This site asks a binder to hold a flexible-looking loop, rich in serine and aspartate, while covering hydrophobic side chains on either side. Polar groups need hydrogen-bond partners, and the greasy patches need a matching shape. The target is a GCN5-related N-acetyltransferase from Enterobacterales, and the binder is an antibody Fv.

Target: MSLNENAPENALIRQATIEDVPRILELHFAGLQETNSCSADSSLDADLYQFAQHYQRDDARFVVAVSRQEIIVGMGAVVSVAADHYEIKRMRVASHCRRQGIAQQILDELLTFATRHHPLWDILLDSSQTQTAAHRLYENNGFVCYGEALIGGDIPSYLFRRPGLSSTAQ

Starting design: VH: QVQLVQSGAEVKKPGASVKVSCKASGYTFTHHHINWVRQAPGQGLEWMGNIITAVGMSNYNEKFKNRVTMTRDTSTSTVYMELSSLRSEDTAVYYCARIDNGAFDYWGQGTLVTVSS VL: DIVMTQSPDSLAVSLGERATINCKSSQSLYHYYQRKYVLTWYQQKPGQPPKLLIYWASTRASGVPDRFSGSGSGTDFTLTISSLQAEDVAVYYCQNTASRPLTFGGGTKVEIK

In silico complex, binder last:
């Protein structure tokens, strides 16, 4: 795949390491700044500051998308919650790399992880109501909007659920 | 053992600028945002903004957006707040504070800035 | 901006009696991810920086005497000093840290009657 003149870019999806954290933080805060969603409270970013503790576990997967130039251009994670469902979080693609299928590649890896480990568990996420491209991505991958919430007290967001697979043949 | 130590008191004329430093110790500097709060004599507390020490990005209270700049130096574990175009109503004690769990758990000792003609 | 309104502005309480301070926010302070009301209380004595007392509406910070308690939900919060001591004479502030700007209440001065 060529990267000429806004051509789509294929990326290698791999598990993130501790050495990736500086770039992960850059993507995270740049994305929050674009939507004026940056919290003053560093505890809301504690998972990224304590990366090994939160993501280098059997019940979590954090991946990065790496371009042909070996630059991290996207990320996403899935974590188990209360031993009953998964949550997708920290989904981000660098602004200059969007609309090239990178978010889909990241989501595919996260869904593969979740369904291999607990195929019957639901997968939950939320997305700001203004992120319409992200909403289409999730809907095309089996997520259904089930509600709304104000994130951080004032950011309207949709709540999405991807139902787990049924083990019952009915 | 967490400490935030601020630079000393300053006296300024209207129209000048002031730069207050806040040196952190006893924790991983880049793992906590630093916030700035001021308190005019006999008045309440007013949030001015924060800096994300890991990446150097700042978020300002709109009231101060055009006059305040927050920066940091990771090699010295120090944050700075600069307020320009000073007015007499900017006379206040200026605090730096670390945030954790939605709370300012450690505060600097405060820096009195007096703006007088 | 979330407006934080404290009441009363001042109160005088006899030693050993209960002091109650109210704080009302213009919007809910519930944080979806933390499952907490992100409302913080501070104590400030003259010439000193504020000192953290309560976070997450009801969690006492380390080293804070158990006569201090926080309660409330939604937009209505209360700080209670169950048996006022002389060293509790101070100004008390509530704070929103749920969303920017991180606004404070106007303060409540507590005095010995």

All structures and outcomes here come from computational predictions assessed at the interface, and none is measured. Numbering is sequential along each chain. Binder residues carry VH or VL; unprefixed residues belong to the target.

Initially, VH CDR-H2 covers helical Phe29, CDR-H1 and CDR-H3 hold the Ala40–Ser42 stretch, and VL reaches Leu44, Asp126 and Ile151. Each candidate is built on the best design so far, the incumbent.

VH Thr30Ser + VH Val55Ile + VL Tyr32Arg leaves a much weaker predicted binder. Originally, VH Thr30 grazes Tyr49, VH Val55 rests against Leu25, Glu26 and Phe29, and VL Tyr32 covers Ile151. Arginine may suit that hydrophobic neighbor poorly, but no reliable pose emerges and the edits cannot be separated.

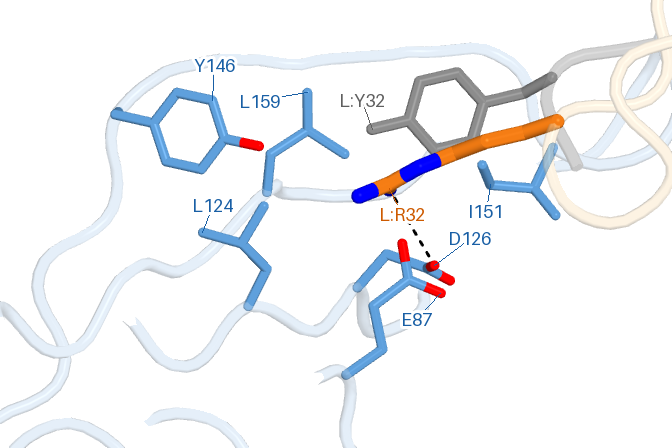
VL Tyr32Arg near Asp126 and Ile151, with the old side chain gray, the new one orange and target residues blue. The close-ups each come from a single predicted structure, whose polar contacts are dashed; the description keeps to bonds found in a majority of the models.

The binder with VH Asn59Gly + VH Ile99Thr + VL Tyr33Asp is predicted to underperform the incumbent badly. VH Asn59 only brushes Cys38, but VH Ile99 lies against Ala40 and Asp41, and VL Tyr33 hydrogen-bonds to Asp126 while touching Ile151. The new pose is uncertain; lost hydrophobic surface and repulsion from Asp126 are both plausible.

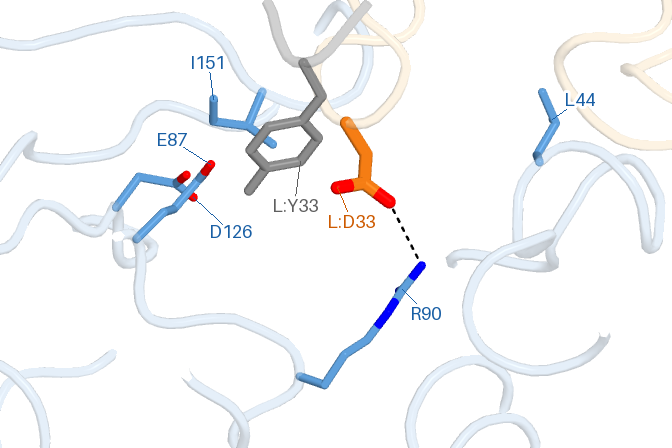
VL Tyr33Asp near Arg90, Asp126 and Ile151.

With VH Thr30Phe + VH His31Tyr + VH His32Ser, the model has the Fv binding more loosely. Of these CDR-H1 residues, only VH His31 makes substantial contact, with Tyr49. The variant has no dependable pose to explain the decline.

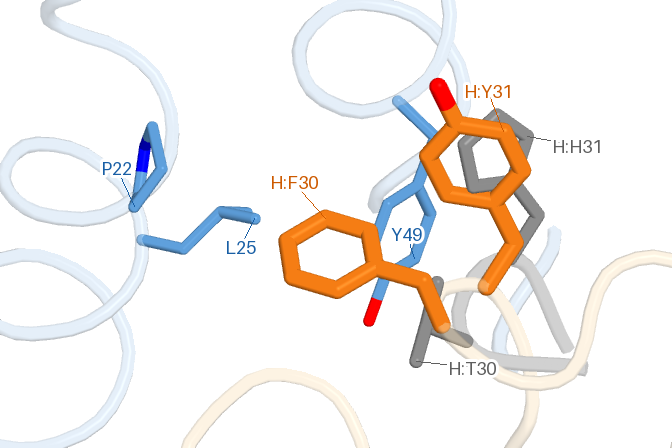
VH Thr30Phe + VH His31Tyr near Leu25 and Tyr49.

VH His31Phe + VL Tyr32Leu presumably makes the binder far inferior to the incumbent. The original rings meet Tyr49 and Ile151, respectively. Both replacements are hydrophobic, yet docking becomes uncertain, suggesting that shape or polar groups matter at one site or both.

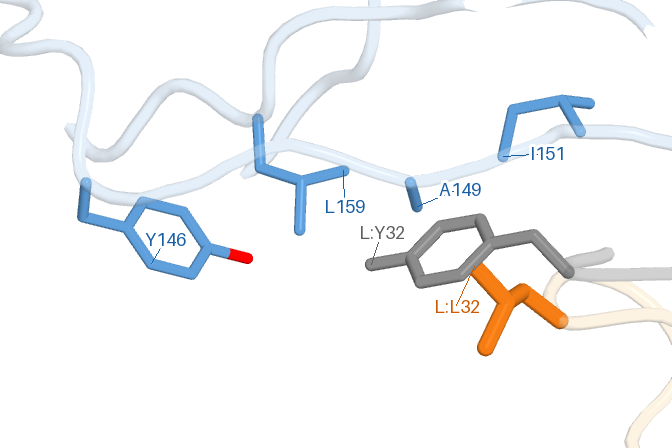
VL Tyr32Leu near Ala149 and Ile151.

As for VH Asn35Asp, the binder ends up binding much worse in the prediction. This CDR-H1 amide sits just within reach of Ala40. No trustworthy pose results, but aspartate removes a hydrogen-bond donor and adds charge where it is probably hard to solvate.

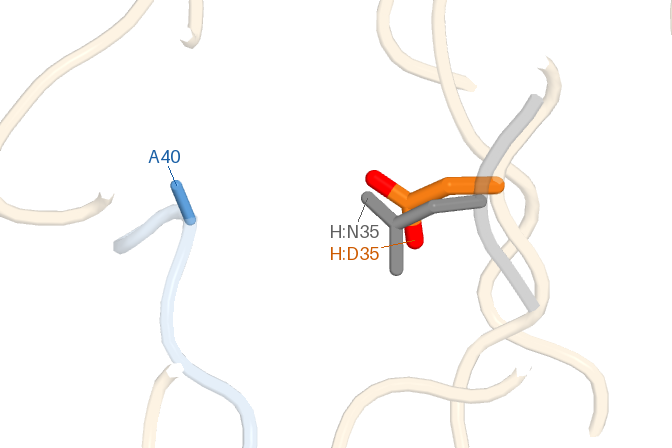
VH Asn35Asp beside Ala40.

For the VH Asn101Met variant, the predicted strength of binding shrinks. The CDR-H3 asparagine skims Asp41 and Ser43. Methionine may be a poor match for these polar neighbors, though the model cannot place the variant with confidence.

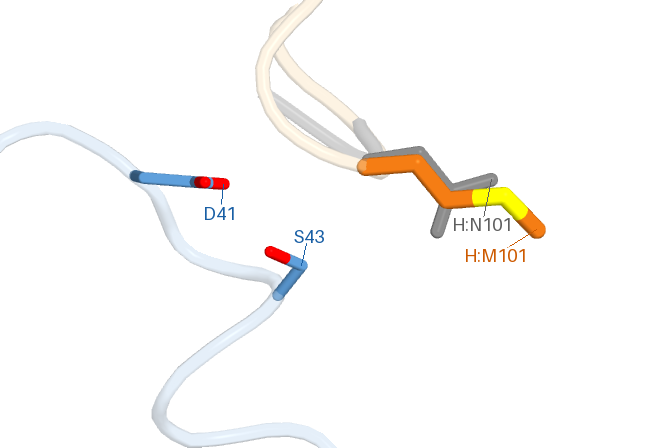
VH Asn101Met beside Asp41 and Ser43.

VH Ile52Leu leaves a far weaker binder in the model. The isoleucine contacts Phe29, and the leucine variant finds no convincing pose. Only the branching changes, so this CDR-H2 position seems sensitive to shape.

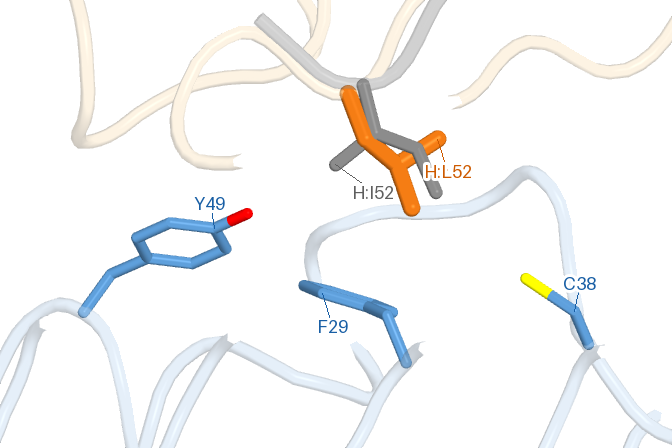
VH Ile52Leu near Phe29, Cys38 and Tyr49.

The binder with VH Asn50Trp is predicted to outbind the incumbent and replaces it. Asparagine touches only Ala40, whereas the indole spans Cys38, Ser39 and Ala40, plausibly supporting the loop better. VH His33 trades its hydrogen bond to Tyr49 for one to the Ser39 backbone, the VH Asn101 backbone bonds to Asp41, and VL Tyr32 reaches Ala149.

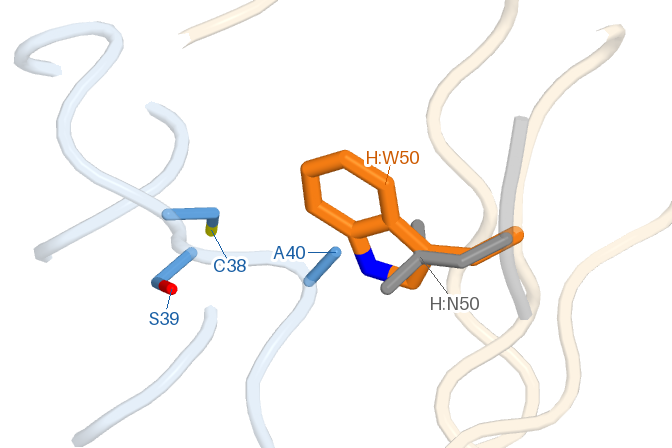
VH Asn50Trp against Cys38, Ser39 and Ala40.

With VH Trp50His + VH Ile52Val, predicted binding is tighter again, and both edits carry forward. Histidine retains only the Ala40 contact, valine still meets Phe29, and VH Met57 now reaches Cys38, while the VH Asn101 bond to Asp41 disappears. Broad coverage by the indole is evidently dispensable. The smaller pair may fit together better, but the contacts do not establish why.

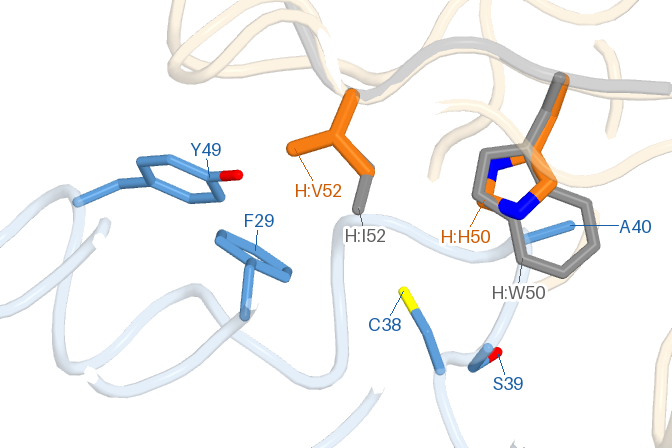
VH Trp50His + VH Ile52Val near Phe29 and Cys38–Ala40.

VH Val52Ile + VH Asn101Asp presumably makes the binder inferior to the incumbent. Isoleucine adds contact with Cys38, while VH Met57 loses Cys38 and Gln33 and picks up Ala30. VH Asp101 stays at the fringe of Asp41 and Ser43. Crowding within CDR-H2 is possible, although neither edit is isolated.

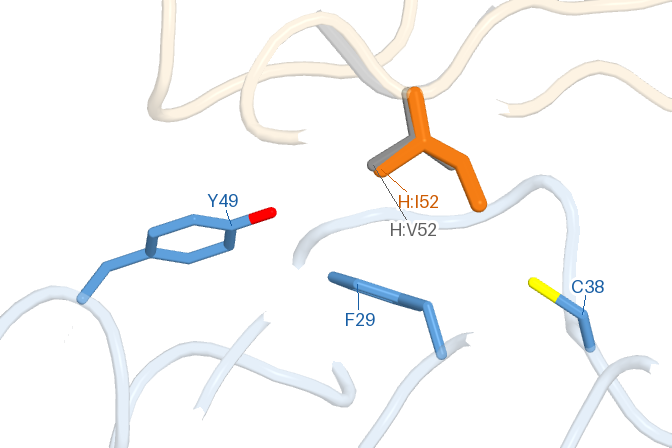
VH Val52Ile near Phe29 and Cys38.

As for VH Asn59Arg + VH Gly102Ser, the binder ends up with much worse computed binding. Arginine turns a glancing contact with Asn36 into a hydrogen bond. Serine bonds to Asp41 in place of glycine's backbone bond, and VH Ile99 loses Ala40. Perhaps a side chain at VH 102 disturbs the seating of CDR-H3 more than new hydrogen bonds can repay.

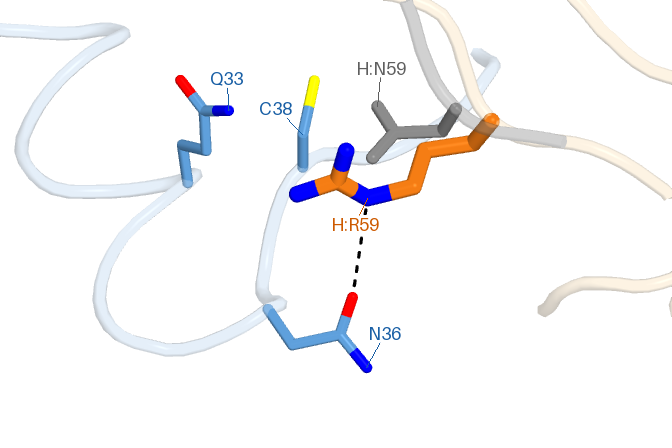
VH Asn59Arg near Gln33, Asn36 and Cys38.

For the VH Met57Tyr + VH Ile99Leu + VH Asn101Asp variant, predicted binding strength grows, making it the incumbent. Tyrosine keeps Phe29 and Gln33, exchanging Cys38 for Ala30. Leucine keeps isoleucine's contacts and adds a backbone-to-backbone bond with Ser42. The VH Asp101 backbone bonds to Asp41 and Ser43.

Nearby, VH Ser58 and VH Asn59 gain bonds to Gln33, and VH Asn35 bonds to the Ala40 backbone. VH His33 releases Ala40, and VL Gln34 loses a bond to Ser43. The reorganized network may explain the gain, but no single edit can claim it.

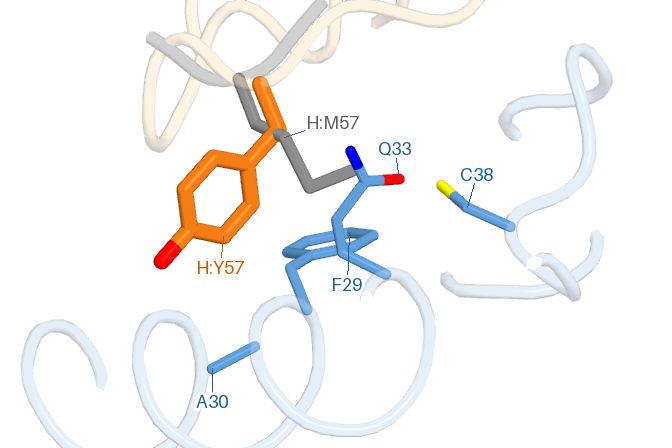
VH Met57Tyr near Phe29, Ala30 and Gln33.

VH Gly102Thr leaves a much weaker predicted binder. Glycine's backbone bond to Asp41 gives way to an unresolved pose. Like the serine candidate, this suggests that the position needs glycine's compactness or backbone freedom.

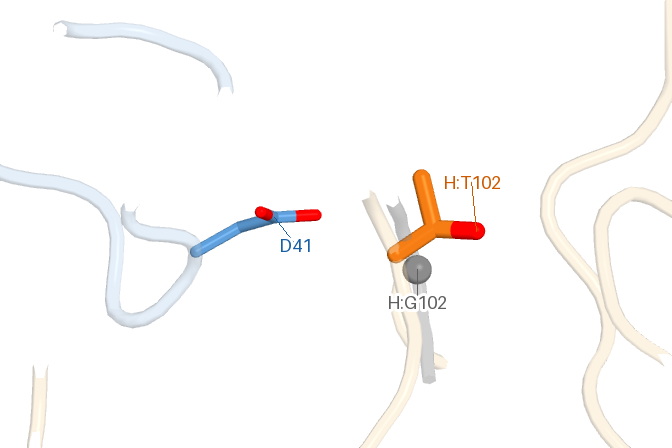
VH Gly102Thr beside Asp41, with the variant overlaid on the earlier design's pose.

The binder with VH Leu99Tyr + VL Tyr32Phe is expected to fall far short of the incumbent. Phenylalanine keeps Ala149 and Ile151 and adds Leu159. VH Tyr99 still touches Ala40 and Asp41 but loses the backbone-to-backbone bond with Ser42. VH His33 also loses its bond to Ser42 and returns to Ala40, which VH Asn35 releases. The bulky ring may unseat the loop, though the missing VL hydroxyl could contribute. Relief of a like-charge approach between VH Asp100 and Asp41 does not compensate.

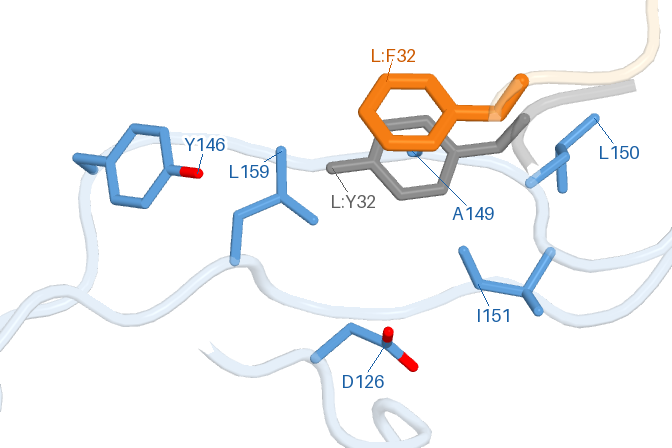
VL Tyr32Phe near Ala149, Ile151 and Leu159.

With VH Tyr57Ile, the Fv is predicted to bind about as well as the incumbent, which stays. Isoleucine keeps Phe29 and Gln33, while the Ala30 contact and the VH Ser58 bond to Gln33 vanish. Neither those interactions nor an aromatic ring appears essential here.

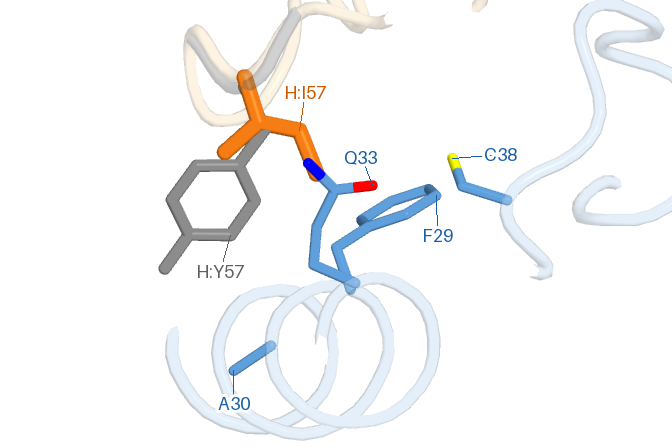
VH Tyr57Ile near Phe29, Ala30 and Gln33.

VH His50Met + VH Val52Phe + VL Ser99Thr presumably makes the binder greatly inferior to the incumbent. The original residues contact Ala40, Phe29 and Asp154, respectively. Phenylalanine could overfill the space at VH 52, but without a credible pose the cause remains open.

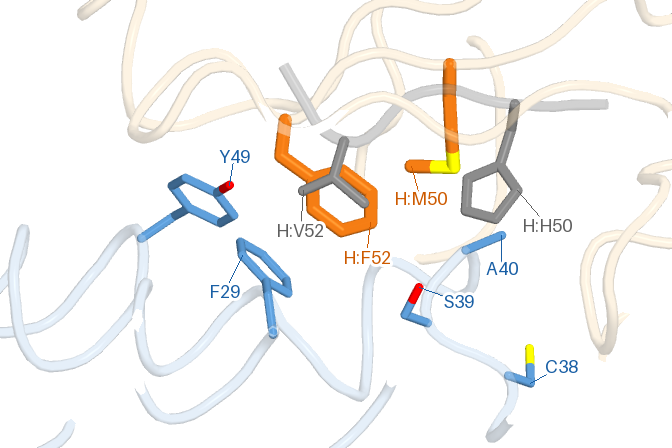
VH Val52Phe + VH His50Met near Phe29 and Cys38–Ala40.

The best design overall carries VH Asn50His + VH Ile52Val + VH Met57Tyr + VH Ile99Leu + VH Asn101Asp, with VL unchanged. It has a confidently modelled interface and is predicted to bind far better than the start.

Final design: VH: QVQLVQSGAEVKKPGASVKVSCKASGYTFTHHHINWVRQAPGQGLEWMGHIVTAVGYSNYNEKFKNRVTMTRDTSTSTVYMELSSLRSEDTAVYYCARLDDGAFDYWGQGTLVTVSS VL: DIVMTQSPDSLAVSLGERATINCKSSQSLYHYYQRKYVLTWYQQKPGQPPKLLIYWASTRASGVPDRFSGSGSGTDFTLTISSLQAEDVAVYYCQNTASRPLTFGGGTKVEIK

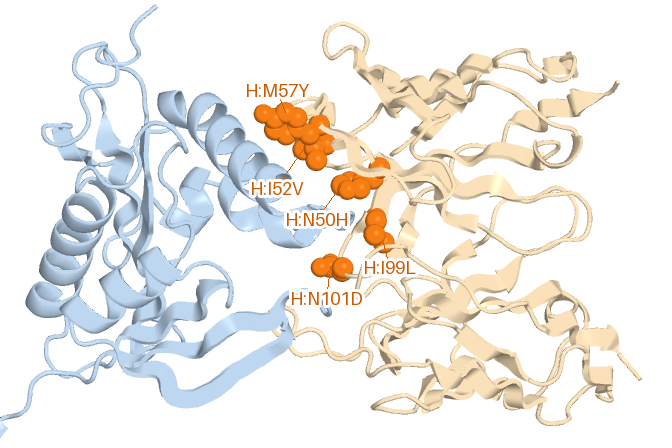
The whole final complex, with the target pale blue, the binder pale orange and side chains differing from the start as orange spheres.

The predictions favor a close hold on Ser39–Ser43, largely through hydrogen bonds involving backbone atoms. That means keeping VH His33, a neutral amide at VH 35, an aliphatic residue such as leucine at VH 99 and glycine at VH 102. Aspartate at VH 101 is acceptable in the right context. Beside Ala40, a ring at VH 50 does well, with histidine plus VH Val52 the preferred pairing. Around Phe29, the favored arrangement is small branched side chains at VH 52 and 55, with tyrosine or isoleucine at VH 57.

VL Tyr32 and VL Tyr33 cover Ile151, the latter also bonding to Asp126, and VL Arg100 holds Asn36 and Cys38. Replacing either tyrosine accompanies large predicted losses, though always alongside other edits. The clearest things to avoid are aspartate at VH 35, leucine at VH 52, methionine at VH 101 and a side chain at VH 102, along with extra contacts that come at the expense of the hold on the central loop.